# Refining a minibinder against a DUF3081 protein

The target is a DUF3081 domain-containing protein from Colwelliaceae, and the sequence used here may be a single domain of it.

Target sequence: MQNSFDLKTCLMAYNKIIDYGEKDGEVYRLNGFSAWSDFDGYHCFIQYRTVLLTLMFHGKYALDYELKDDLTQFEKHLVKFVSH

Starting minibinder, 93 residues: QDYPYKIYWLVLFDKNDNLAYEVYFAIDKKTGIVSFEVAIFDGGIKVIKGEIYAKNPKNPTDDEVYELLREALAKVGVTNVEEYEIILTKLRQ

The target's site combines a helical face (L7, K8, L11, Y14, N15), strand residues such as C44 and L55, and two loops, one running from D38 to Y42 and the other holding F57 and H58. The binder meets it mainly with side chains from a five-stranded sheet.

All structures here are computed, and whether binding rises or falls is a prediction that no measurement has confirmed. Each round makes one substitution in the baseline, meaning the best binder so far.

## Round 1: L19F

Binder L19 sits in a loop and rests against target L7. Compared with the baseline, L19F is predicted to leave binding essentially unchanged.

The phenylalanine keeps L7 and reaches target G59, but binder F13 loses L7 and binder E22 loses its hydrogen bond to G59. The larger ring seems to redistribute contacts without net benefit, so L19 stays.

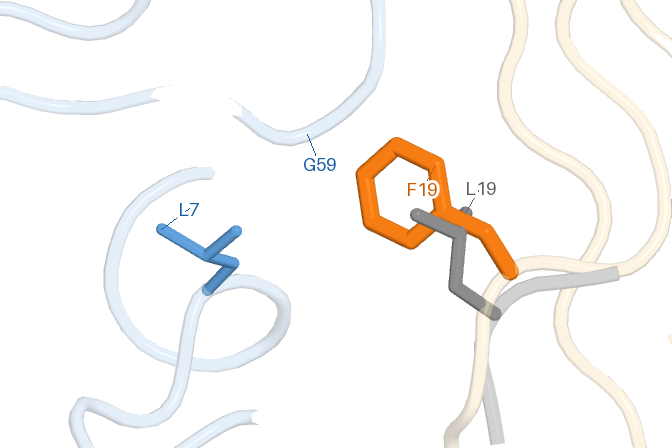
L19F beside target L7 and G59, with the old side chain in gray, the new one in orange and target residues in blue. The close-ups each come from a single predicted structure, whose polar contacts are dashed; some don't hold up in repeat predictions, and the text doesn't count them.

## Round 2: E37D

On the binder's third strand, E37 forms a hydrogen bond with target H58. Shortening it through E37D has a neutral influence on predicted binding.

Aspartate makes no steady target contact, while binder E22 picks up a hydrogen bond to H58. That may compensate, or the original bond may be worth little. The baseline keeps E37.

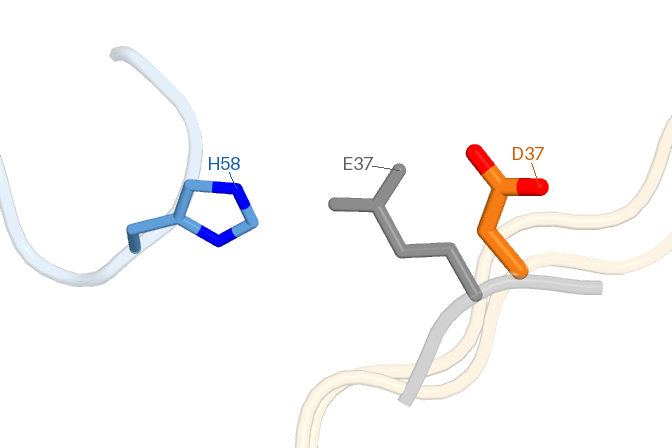
E37D with target H58.

## Round 3: F13W

Binder F13, on the first strand, lies against L7 and K8 of the target helix. Judged against the baseline, F13W confers no appreciable change in computed binding.

Tryptophan touches the same residues, suggesting that phenylalanine already covers the useful surface. The substitution is not kept.

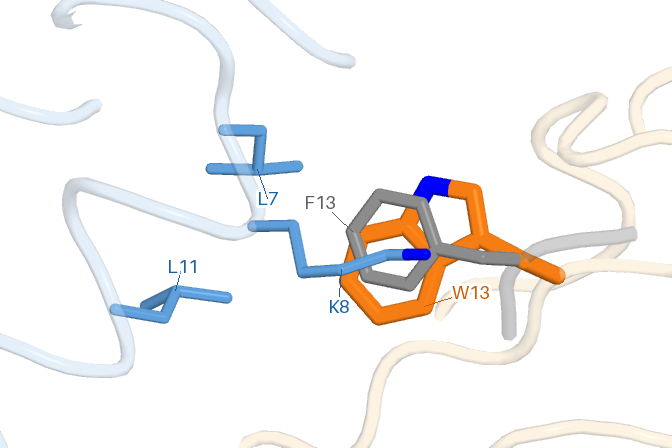
F13W near target L7, K8 and L11.

## Round 4: K29V

K29 occupies a binder loop and has no lasting contact with the target. With K29V, predicted target engagement is comparable to the baseline.

Valine makes no contact either. A backbone hydrogen bond appears elsewhere, between binder L91 and target S37, without evident benefit. K29 remains.

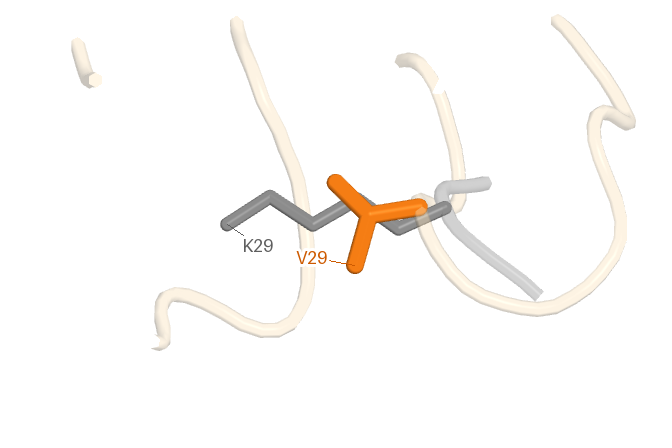
K29V, with no target residue close enough to draw.

## Round 5: I45V

Binder I45, on the fourth strand, leans on target H58. I45V is predicted to give a binder about as good as the baseline.

Valine is one carbon smaller but still meets H58, so that carbon is probably dispensable. The baseline retains I45.

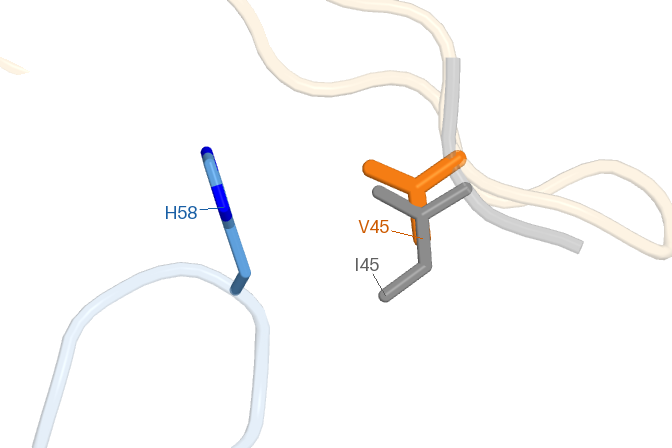
I45V next to target H58.

## Round 6: I7H

On the first strand, binder I7 only grazes target D40 and G41. The substitution I7H neither favors nor disfavors binding in the model.

Histidine finds no steady partner, and binder L91 slips away from target G41. With so little contact to begin with, the position probably has little to lose. I7 stays.

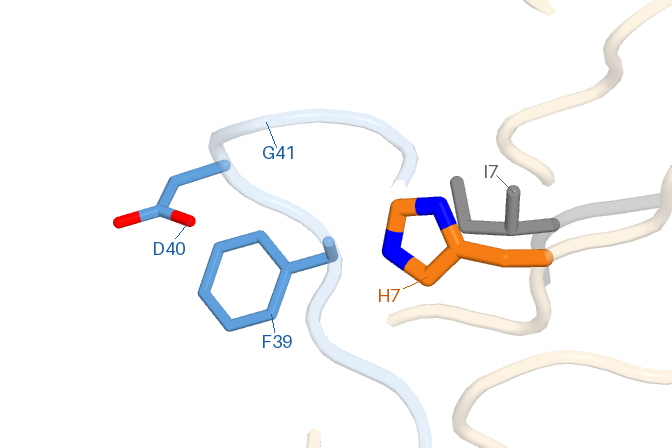
I7H near target F39, D40 and G41.

## Round 7: R92V

R92, on the binder's fifth strand, lies against target F39 and hydrogen-bonds to its backbone. Relative to the baseline, R92V confers no real change in predicted binding.

Valine gives up the hydrogen bond but preserves the packing, which suggests that nonpolar contact with F39 is enough here. R92 is retained.

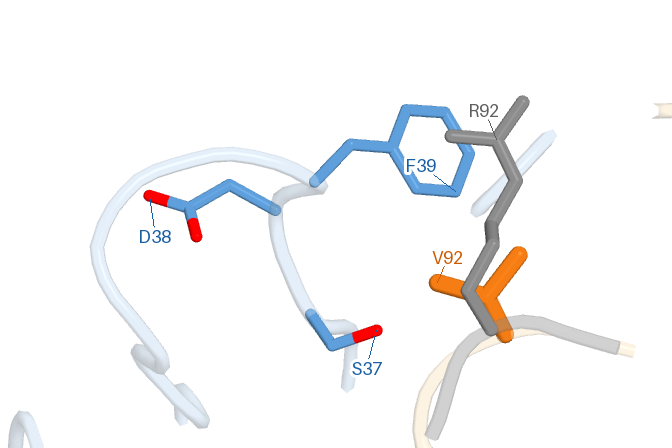
R92V with target S37, D38 and F39.

## Round 8: Y24K

Binder Y24, on the second strand, packs against the target's aromatic residues Y42 and F57. Under Y24K, computed engagement of the target stays level with the baseline.

Lysine touches both rings, presumably through the hydrocarbon stretch of its side chain, but forms no hydrogen bond to the target. An aromatic ring appears unnecessary here, and positive charge alone brings no evident gain. Y24K is set aside.

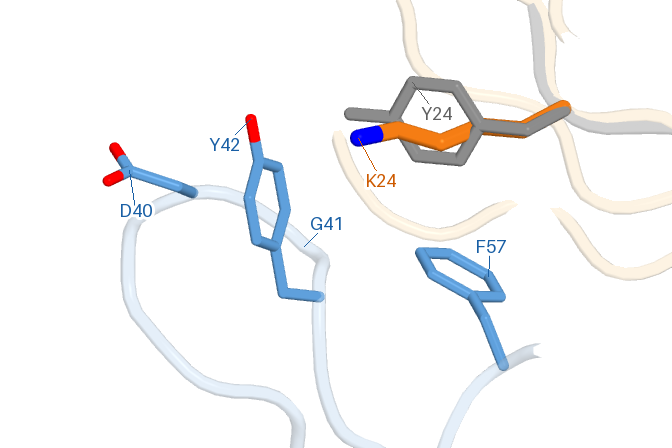
Y24K among target D40, G41, Y42 and F57.

## Round 9: Y24R

The same binder tyrosine, still resting on target Y42 and F57, now becomes arginine. Against the baseline, Y24R is predicted to make a better binder.

Arginine keeps both ring contacts and adds hydrogen bonds to the backbone of target D40 and G41. Binder W9 also gains a hydrogen bond to the G41 backbone and packs on target Y42. Unlike lysine's amine, the broad, flat guanidinium group is well shaped to bridge neighboring carbonyls, and it may hold this loop where W9 can engage it. Y24R enters the baseline.

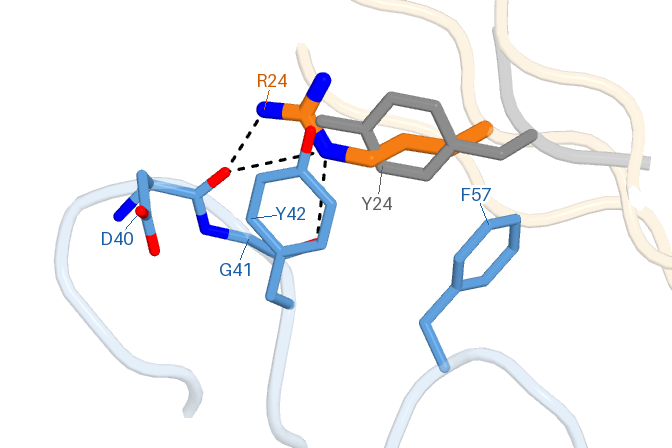
Y24R among target D40, G41, Y42 and F57.

## Round 10: R24Q

Binder R24 now links the backbone of target D40 and G41 with the rings of Y42 and F57. Replacing it through R24Q disfavors predicted binding.

Glutamine retains the ring contacts and the G41 bond, but not the one to D40. Binder W9 loses its own bond to G41, and binder Y3 loses one to the target F39 backbone. A shorter, neutral side chain apparently secures the loop less well, so R24 stays.

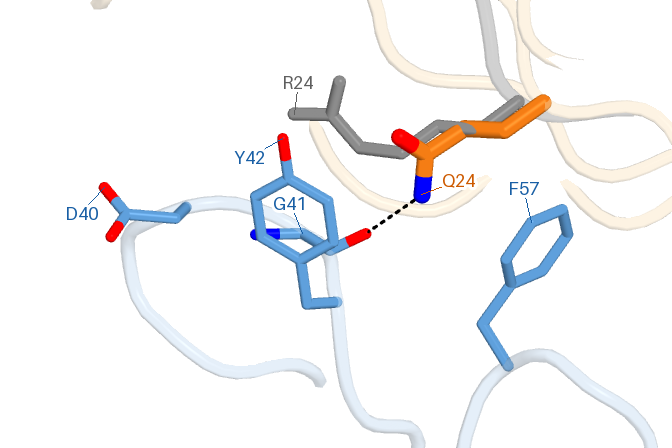
R24Q with target D40, G41, Y42 and F57.

## Round 11: F41Y

Binder F41, on the third strand, sits against target H58. Judged against the baseline, F41Y confers diminished binding in the prediction.

Tyrosine adds hydrogen bonds to the backbone of target H58 and G59. At the other target loop, however, binder W9 loses its hold on G41 and Y42, and binder Y3 loses its bond to F39. Satisfying the new hydroxyl may shift the binder, trading established contacts for less useful ones. F41 is kept.

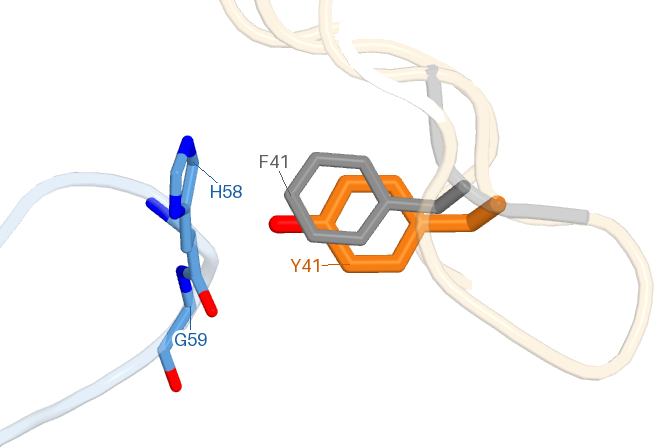
F41Y beside target H58 and G59.

## Round 12: R24G

R24G removes the binder side chain that bonds to target D40 and G41 and lies on Y42 and F57. Predicted target engagement falls far below the baseline.

Glycine scarcely reaches the rings and makes neither hydrogen bond, while binder W9 loses target G41, Y42 and H43. Glutamine at least preserved the packing, which may explain why the loss is larger here. Glycine also tends to destabilize strands. The baseline keeps R24.

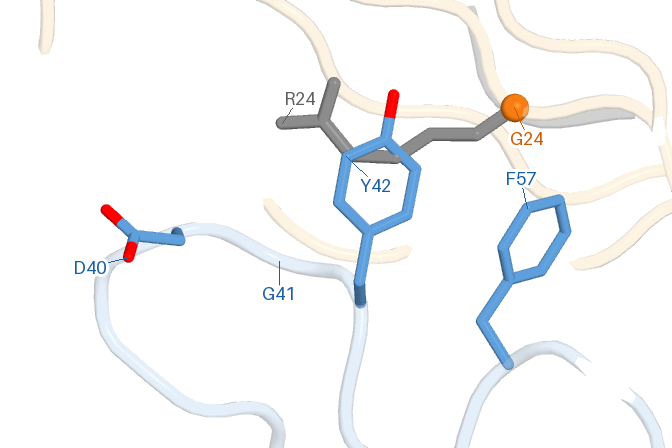
R24G with target D40, G41, Y42 and F57.

## Round 13: A39V

On the third strand, binder A39 makes only glancing contact with target H58. A39V is predicted to yield a better binder than the baseline.

Valine packs against both F57 and H58 of the target. Its branched side chain suits a strand and probably fills space that alanine leaves open. Meanwhile, binder R92 exchanges its hydrogen bond to target F39 for a backbone bond to target S37. A39V joins Y24R in the baseline.

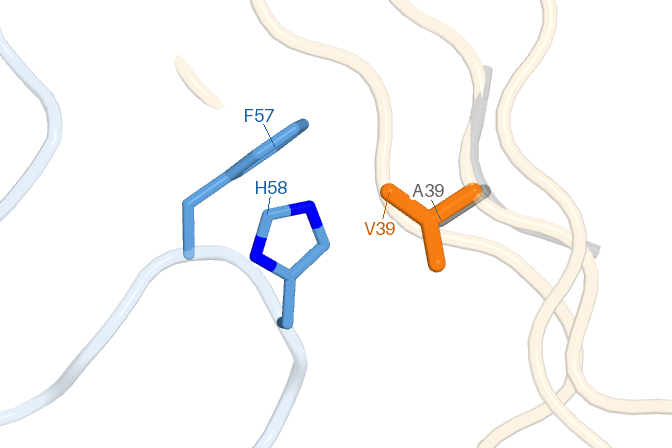
A39V beside target F57 and H58.

## Round 14: E37L

In the current baseline, binder E37 hydrogen-bonds to target Y42 and packs against Y42 and F57. E37L disfavors binding to the target in the model.

Leucine preserves the packing but cannot make the hydrogen bond, which suggests that the polar tip matters. The neutral result for E37D came from an earlier baseline, where E37 bonded to target H58 instead, so a residue's value can depend on its surroundings. E37 stays.

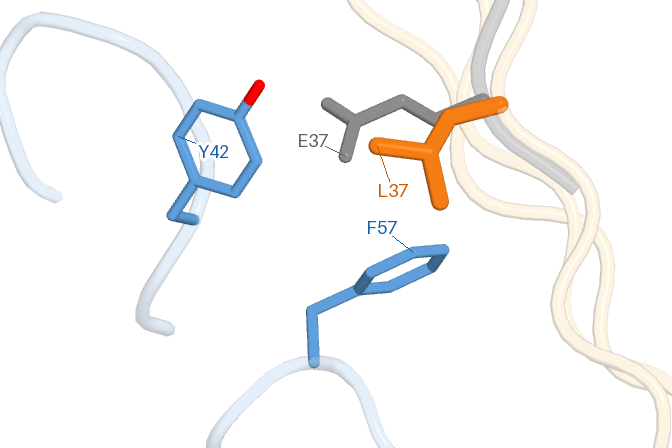
E37L with target Y42 and F57.

## Round 15: E37R

E37R reverses the charge of the binder glutamate that contacts target Y42 and F57. Measured against no other reference than the baseline, it confers greatly diminished predicted binding.

Arginine touches target F57 and hydrogen-bonds to H58 but abandons Y42. Binder W9 loses target G41 and Y42, and binder Y3 loses its bond to F39. A long, positive side chain may crowd or repel binder R24 on the same aromatic patch, a problem leucine would largely avoid. E37 is retained.

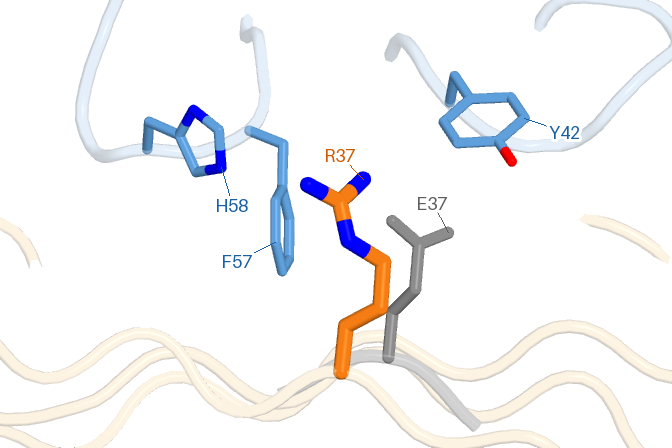
E37R near target Y42, F57 and H58.

## Round 16: E64D

E64 lies in the binder's helix and makes no steady target contact. With E64D, expected target engagement matches the baseline.

Aspartate keeps the charge and likewise stays clear of the target, leaving the interface as it was. The substitution is not carried forward.

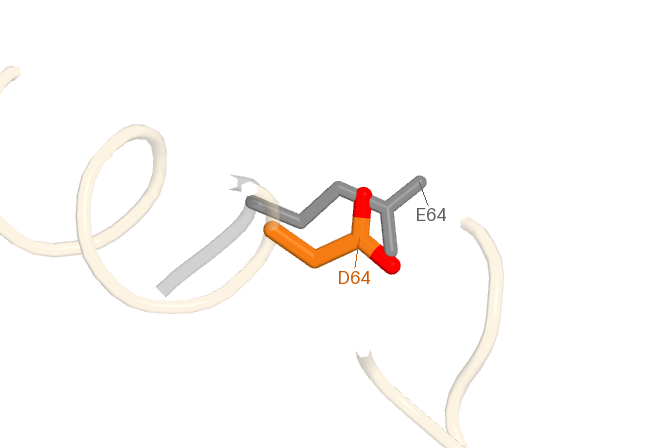
E64D, with no target residue near enough to show.

## Round 17: W9L

Binder W9, on the first strand, nestles among target L11, Y42, H43, C44, L55, M56 and F57 and hydrogen-bonds to the G41 backbone. W9L is predicted to leave a poorer binder than the baseline.

Leucine reaches only F57. Being hydrophobic is apparently insufficient, since leucine lacks both the breadth of the indole ring and its hydrogen-bond donor. W9 remains.

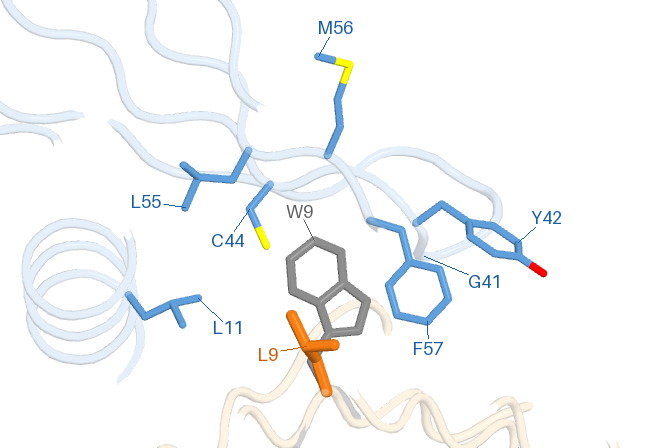
W9L among target L11, G41, Y42, C44, L55, M56 and F57.

## The final design

The best design carries Y24R and A39V. It is predicted to bind far better than the starting minibinder, and its interface is modelled with confidence.

Final sequence: QDYPYKIYWLVLFDKNDNLAYEVRFAIDKKTGIVSFEVVIFDGGIKVIKGEIYAKNPKNPTDDEVYELLREALAKVGVTNVEEYEIILTKLRQ

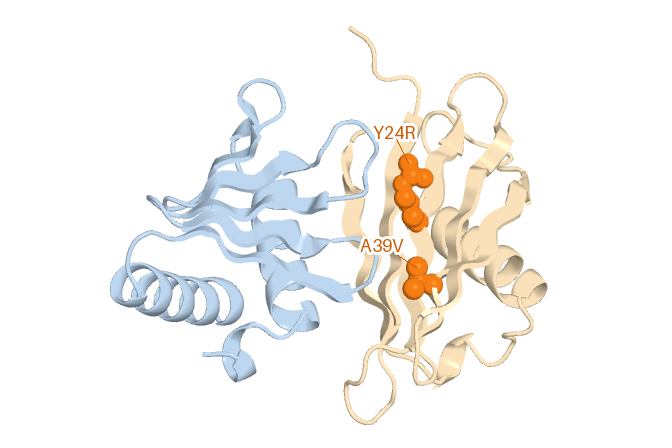
The whole final complex, with the target in pale blue, the binder in pale orange and the side chains that differ from the start as orange spheres.

## What this target wants from a binder

The predictions favor a binder that grips the backbone of the target's D40–G41 loop while covering the rings of Y42 and F57. At binder position 9, they favor tryptophan, which supplies a broad nonpolar surface and a bond to target G41. At position 24, they favor arginine, which combines packing with backbone hydrogen bonds better than the other residues tried. Alongside these, glutamate at 37 bonds to target Y42, valine at 39 fills in against target F57 and H58, and phenylalanine at 41 covers H58.

The target helix is met by binder V11, F13, L19 and I87 on its nonpolar surface, by D17 and E85 in salt bridges with target K8, and by L88 and T89 at target N15. Most of these go untested, and larger rings at 13 and 19 bring no predicted gain. Binder positions 7, 29, 45, 64 and 92 tolerate the substitutions tried.

The predictions argue against shrinking binder W9 or R24, placing leucine or especially arginine at 37, and adding a hydroxyl at 41. A new hydrogen bond is not automatically an advantage: those gained at target H58 and G59 do not make up for a looser hold on the target's F39–Y42 stretch.